Minibinder mutants against tRNA_anti-like

The target is tRNA_anti-like, from Flavobacteriaceae.

Target sequence: MLNKLLLNRSQIKKYLVLTLIVLITIVGYKYLYKEHRIIENEIPRYSLTAQQIYSEFNNDFEISQNKYGDKIIEVSGLVSEINETDITIDNKVFCQFTKQIINREQMNNSRIIVKGRLIGYDDLLEQVKLDQCLIN

Starting binder: PSKEEIIEVLEVVIAILRNMARQLLKEEARLRKLAKEQGMTKKIRADLEEVDELLKAIKRILLAADRLIMDLQ

Co-folded model of the target and the binder:
């Protein structure tokens, strides 16, 4: 169990590089296995506010993960942080995009609707996580 | 390696990342308290910026690891 190691910032940078190398290796194995991929424009199964989905996960992770996990959902709220490839909604929903987000300056502090796949909830960061996101 | 073995490695990676995030969150809190007590000096600002960038990197890597586990199951 490595969760009790005390690390300074230089050591954190080294471990970040190591974890990235491990992930790249695993991604390489995934490509070698030639997984079938169905590309689809699915309509969302659920439409919720950022506060609603956050509250459900914070109240009961297991029930919420069973209900929403691996499903396409639509989340609405205020943009609280925006970067090159991700948007955070109301500080509670982290949305990772596959493409660079354009017009980022115009979207800051505005209302937005994002569609994406629900990955899970991080109780340390207190955020619901989506990937493969698109702005509606 | 098997799916289960890969997932075990990913869980170790996640544990390491969460430990680093926890320590950085504590460091962020300490630095913000220091800034409130002493004012936002150039050094405190630089340290907070570095901590923030490391936390952003960890968040992205954690999501990638979680995604891989979901795809393998």
């Amino acid at each position: 169990m490595l969760n009790k190691l005390l690390l300074n910032r230089s050591q954190i940078k080294k471990y970040l590089v190591l974890t990235l190398i491990v992930l790249i290796t695993i991604v390489g194995y995934k490509y070698l296995y030639k997984e079938h991929r169905i590309i689809e424009n699915e309509i969302p199964r659920y439409s919720l506010t950022a506060q609603q989905i956050y509250s459900e996960f914070n109240n009961d992770f297991e029930i919420s993960q069973n209900k929403y996990g691996d499903k396409i959902i639509e989340v609405s709220g205020l943009v609280s942080e925006i970067n090159e490839t991700d948007i955070t909604i109301d500080n509670k929903v982290f949305c990772q995009f596959t493409k660079q987000i354009i017009n980022r300056e115009q979207m800051n502090n505005s209302r937005i609707i994002v569609k994406g796949r629900l990955i899970g909830y991080d109780d340390l960061l207190e955020q619901v996580k989506l990937d493969q996101c698109l702005i509606n | 390696p098997s799916k289960e073995e890969i997932i075990e490695v990913l869980e170790v990676v996640i544990a390491i990342l969460r430990n680093m995030a926890r320590q950085l969150l504590k460091e962020e809190a300490r630095l913000r308290k220091l800034a409130k007590e002493q004012g936002m000096t150039k050094k405190i600002r630089a340290d907070l910026e570095e901590v923030d960038e490391l936390l952003k990197a960890i968040k992205r890597i954690l999501l990638a690891a979680d995604r891989l586990i979901m795809d393998l199951q």

All structures and effects on binding are computed estimates, and none has been tested by experiment.

The first mutant is L17N, which one would expect to bind more tightly than the starting design. In the binder's first helix, Leu17 lies against target Thr19, whereas asparagine forms a hydrogen bond with it. A compact polar partner probably suits the threonine hydroxyl. This mutant becomes the baseline, the best design so far, on which the next mutation is made.

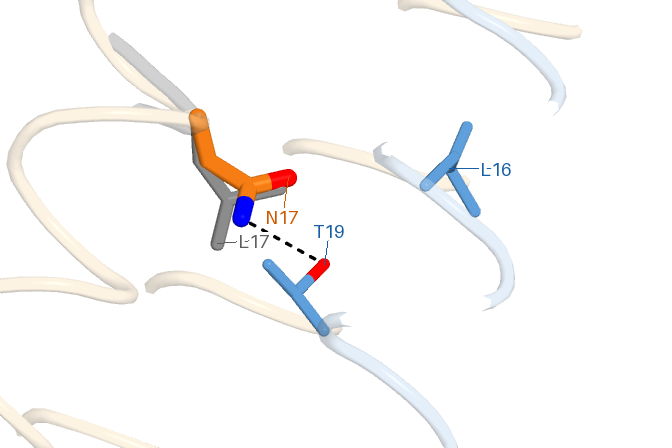
L17N near target Leu16 and Thr19, with the old side chain gray, the new one orange and target residues blue. The close-ups each come from a single predicted structure, whose polar contacts are dashed; the discussion ignores those that don't recur across predictions.

R22D makes predicted binding weaker. Binder Arg22 rests on target Leu124, but the shorter aspartate finds no lasting partner, and binder Arg18 loses its salt bridge to target Asp122. A negative charge may be unwelcome near this acidic loop. Arg22 stays.

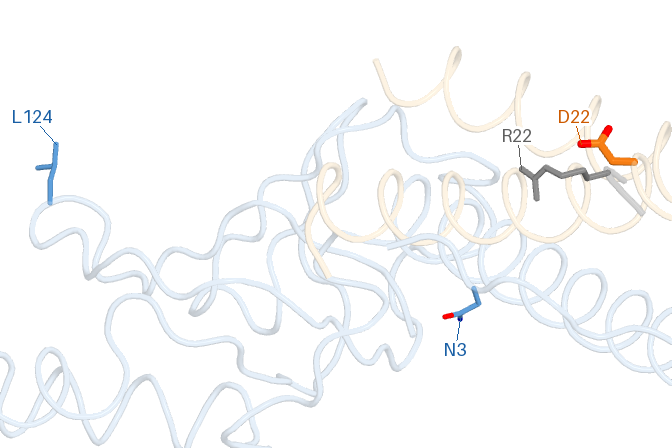
R22D with target Asn3 and Leu124.

With E27Y in place, the binder is predicted to bind worse than the baseline. Glu27, in the first helix, forms a salt bridge with target Arg9. Tyrosine still touches that arginine, but its neutral ring seems a poor substitute for an opposite charge, and it is dropped.

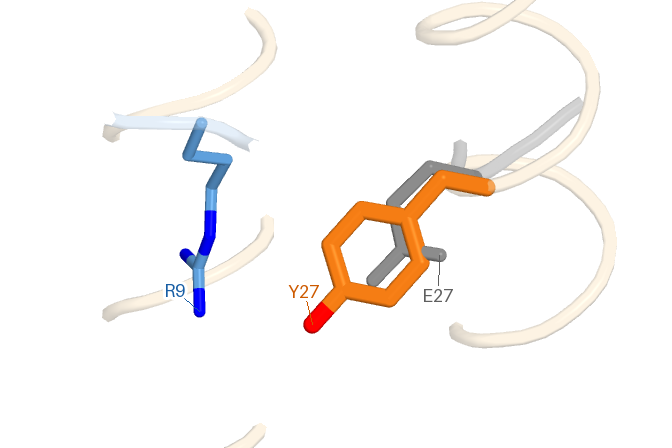
E27Y with target Arg9.

One would expect the L24I mutant to bind more weakly than the baseline. Both isomers contact target Ile12, so the pairing itself does not explain the result. Isoleucine branches closer to the backbone and may fit the helix less comfortably. Leu24 is retained.

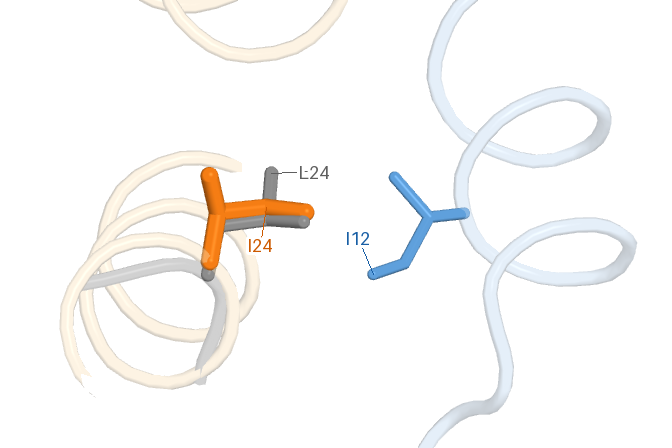
L24I with target Ile12.

N17Y weakens modeled binding. Tyrosine keeps the hydrogen bond to target Thr19 and adds packing and backbone hydrogen bonds with target Tyr15 and Leu16. However, binder Val13 loses touch with target Thr19, Val22 and Leu23, suggesting that the large ring disturbs the neighboring fit. Asn17 remains.

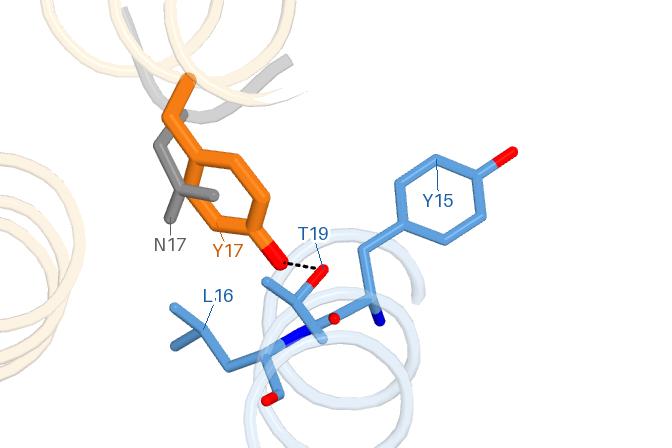
N17Y with target Tyr15, Leu16 and Thr19.

With L10K, predicted binding is far worse. Leu10, in the first helix, sits against target Ile26. Lysine only grazes that residue, and binder Ile6 loses it too. The likely cost is placing a long, charged side chain beside a hydrophobic stretch of the target's helix. The mutation is discarded.

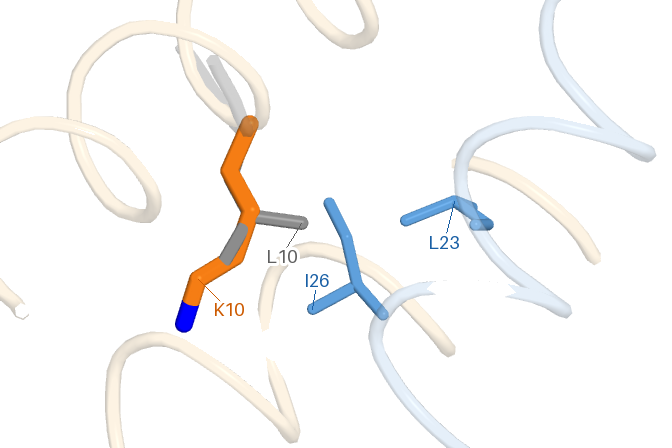
L10K with target Leu23 and Ile26.

The L68T mutant is expected to bind more tightly than the baseline. In the second helix, Leu68 touches target Ile26, Val27 and Lys30. Threonine keeps only Lys30, while binder Val9 now reaches target Ile26. Less bulk may let the helices settle together better. L68T joins the baseline.

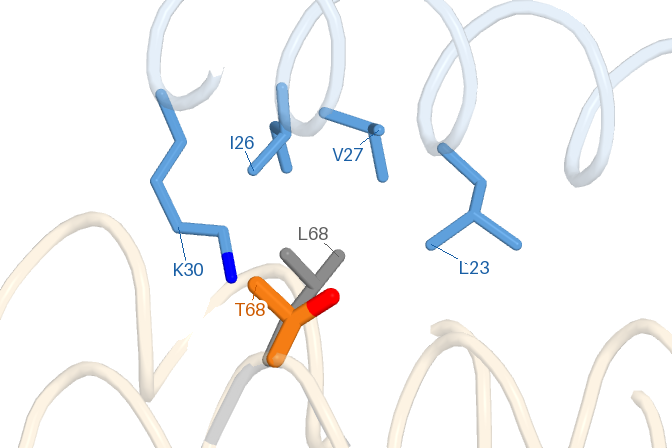
L68T with target Leu23, Ile26, Val27 and Lys30.

E27D makes essentially no difference to predicted binding. Aspartate preserves the salt bridge to target Arg9 despite being one carbon shorter, so charge appears to matter more than reach here. The baseline keeps Glu27.

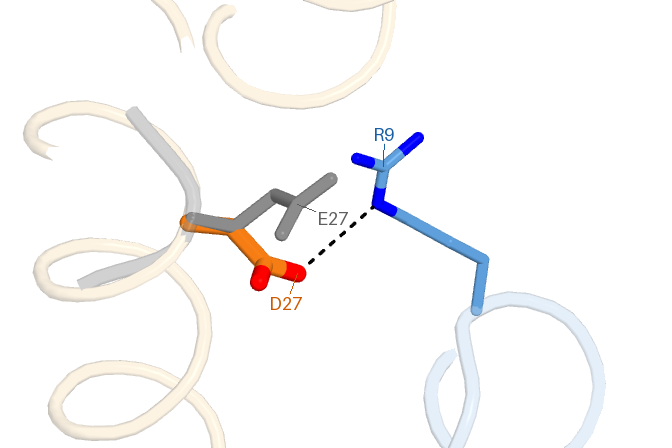
E27D with target Arg9.

With E50K in place, modeled binding is about the same. Glu50, in the second helix, makes salt bridges to target Arg9 and Lys13, while lysine holds no stable contact. Those bridges may contribute little overall, as is common when water competes for charged groups. The mutation is not kept.

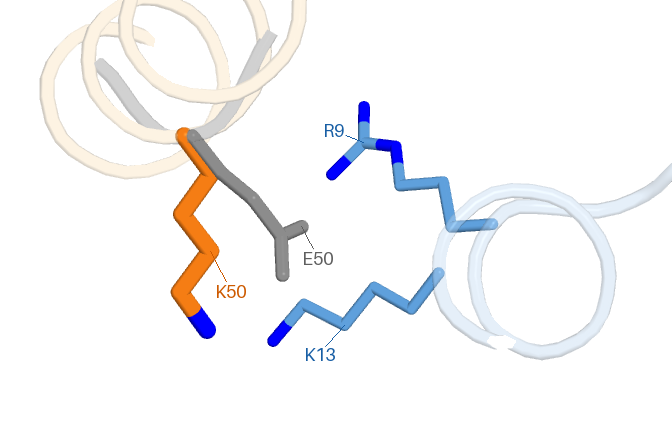
E50K with target Arg9 and Lys13.

One would expect L54E to bind about as tightly as the baseline. Binder Leu54 leans on target Arg9 and Lys13, and glutamate replaces this with a salt bridge to Arg9. Binder Glu27 loses its own bridge to that arginine, so the changes may cancel. Leu54 stays.

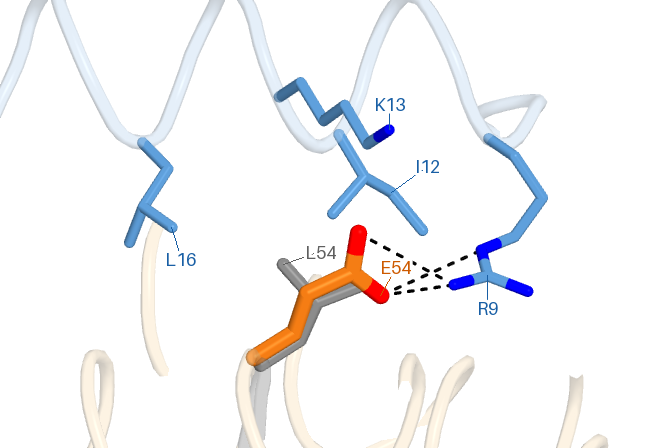
L54E with target Arg9, Ile12, Lys13 and Leu16.

L10A makes predicted binding stronger. Alanine gives up most of leucine's contact with target Ile26, but binder Lys3 now meets target Tyr33, and binder Ile6 meets target Tyr29 and Tyr33. A small, uncharged residue may allow a closer approach that neither leucine nor lysine permits. L10A is carried forward.

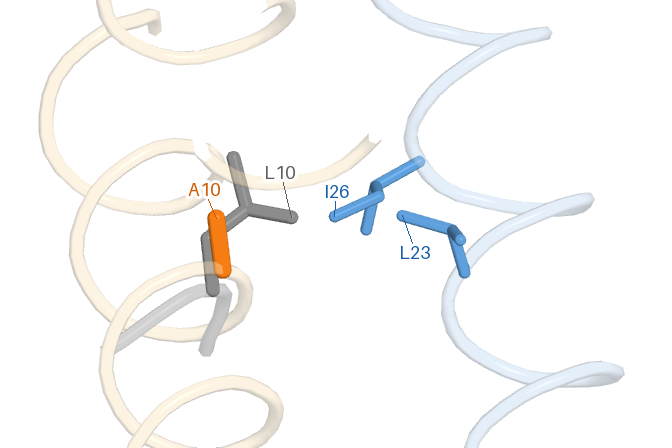
L10A with target Leu23 and Ile26.

With R67S, the binder is predicted to bind better. Arg67, in the second helix, forms a salt bridge with target Asp131 but lies near the target's positive Lys30 and Arg117. Serine holds Asp131 through a hydrogen bond and presumably relieves the repulsion. Binder Leu63 also gains contact with target Ile119 and Lys129. R67S enters the baseline.

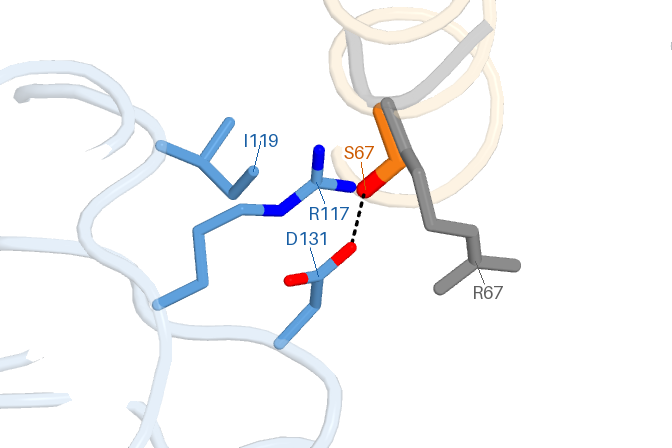
R67S with target Arg117, Ile119 and Asp131.

The P1V mutant is expected to bind much like the baseline. At the binder's N terminus, either residue lies against target Tyr29 and makes a backbone hydrogen bond to target Tyr33. Neither interaction seems to need the proline ring, but valine offers no advantage and is left out.

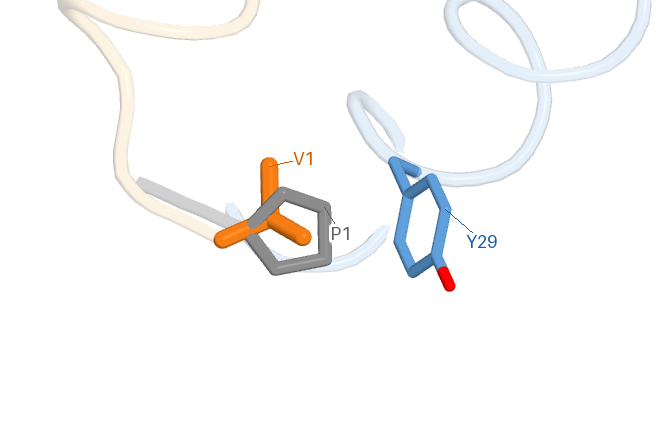
P1V with target Tyr29.

K59R leaves computed binding about the same. In the second helix, arginine retains lysine's packing against target Phe94 and Leu125 and adds a salt bridge to target Glu81. The cost of stripping water from the charges may offset the new pairing. Lys59 remains.

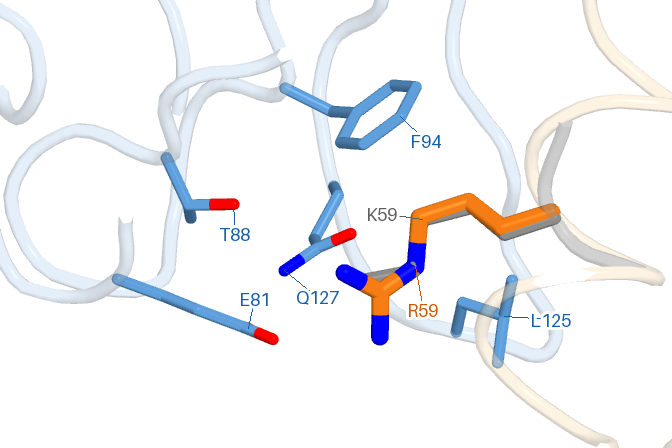
K59R with target Glu81, Thr88, Phe94, Leu125 and Gln127.

With L72D in place, predicted binding is worse. Leu72, near the end of the second helix, rests against target Lys30 and Tyr33. Aspartate pairs with Lys30 but loses Tyr33, as do binder Pro1 and Lys3. The salt bridge apparently cannot replace the packing around this aromatic ring, so Leu72 stays.

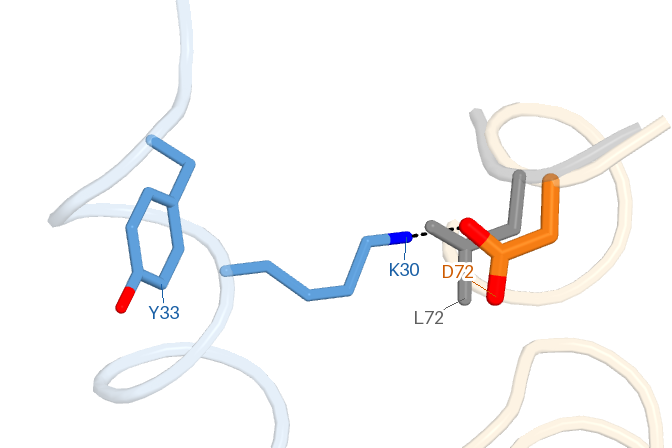
L72D with target Lys30 and Tyr33.

One would expect E27K to bind more weakly than the baseline. The salt bridge to target Arg9 gives way to two positive charges close together. Taken with the tyrosine and aspartate mutants, this points to a preference for an acid at binder position 27. Glu27 is retained.

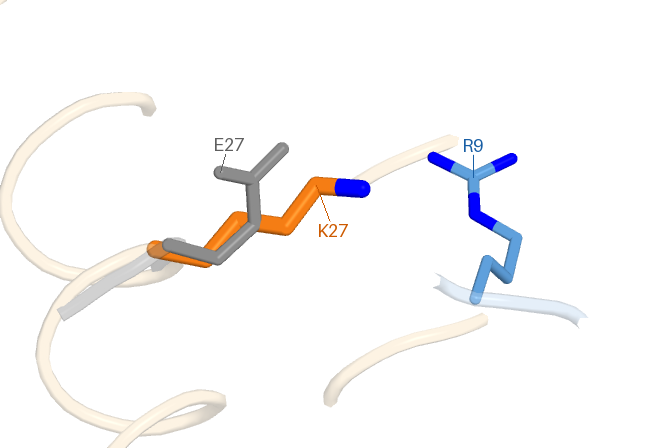
E27K with target Arg9.

A15I makes little difference to modeled binding. Ala15, in the first helix, touches target Asn3, and isoleucine reaches target Leu2 as well. This terminal loop may be too flexible to reward extra packing. The baseline is unchanged.

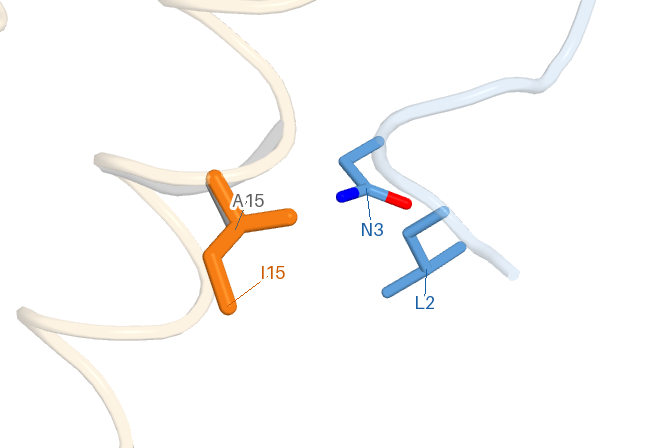
A15I with target Leu2 and Asn3.

With D66Q, the binder is predicted to bind about equally well. The salt bridge from binder Asp66 to target Lys129 becomes a hydrogen bond, suggesting that a neutral polar partner is enough for this lysine. Asp66 stays.

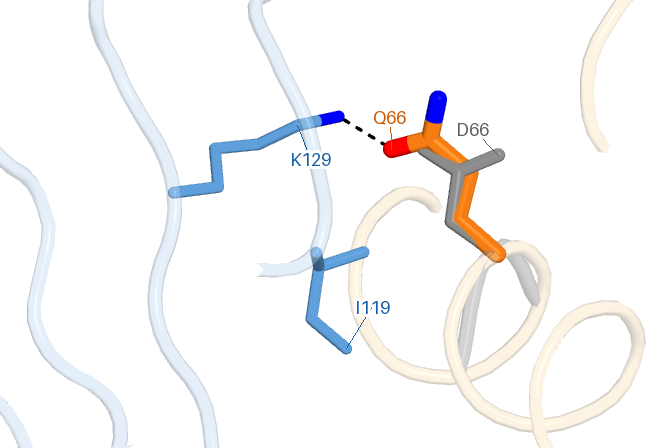
D66Q with target Ile119 and Lys129.

One would expect K56Y to bind about as tightly as the baseline. Binder Lys56 forms a salt bridge with target Glu81. Tyrosine instead makes hydrogen bonds to target Asn83 and Asp86 and lies against target Phe94, while binder Arg18 loses its bridge to target Asp122. The trade appears even and is not adopted.

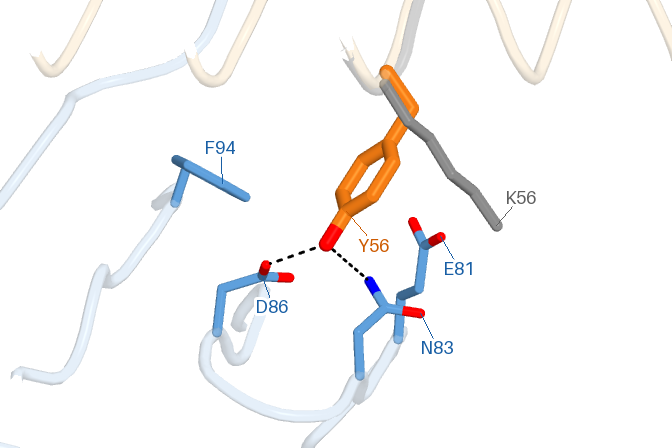
K56Y with target Glu81, Asn83, Asp86 and Phe94.

The best design overall carries L10A, L17N, R67S and L68T. It is predicted to bind far better than the starting design, and its interface is modeled with confidence.

Final binder: PSKEEIIEVAEVVIAINRNMARQLLKEEARLRKLAKEQGMTKKIRADLEEVDELLKAIKRILLAADSTIMDLQ

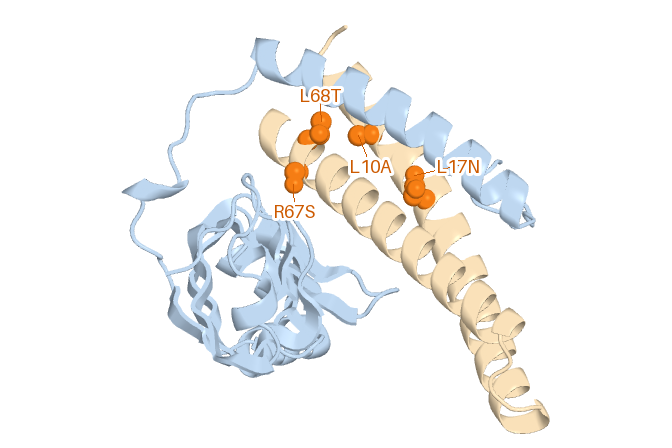
The final complex, with the target pale blue, the binder pale orange and side chains that differ from the start as orange spheres.

The predictions favor a binder that meets the target's hydrophobic helix closely without crowding it. Binder Ile6, Val9, Val13, Met20, Leu24 and Ile61 supply nonpolar contacts along it. Near target Ile26, smaller residues fare better than leucine: alanine at binder position 10 and threonine at 68. Position 17 favors a compact hydrogen-bonding partner for target Thr19, position 27 an acid for target Arg9, and position 72 a nonpolar side chain against target Tyr33.

On the target's strands and adjoining loop, the predictions favor arginine over aspartate at binder position 22, beside target Leu124, and a small, neutral hydrogen-bonding residue at 67, facing target Asp131. Binder Leu63 and Met70 also pack against these strands, though neither is varied here.

The binder changes to avoid are lysine at position 10 above all, then a bulky ring at 17, isoleucine at 24, aspartate at 22 or 72, and loss of the acid at 27. Positions 1, 15, 50, 54, 56, 59 and 66 tolerate the substitutions tried, and an added contact or salt bridge does not by itself mean tighter predicted binding.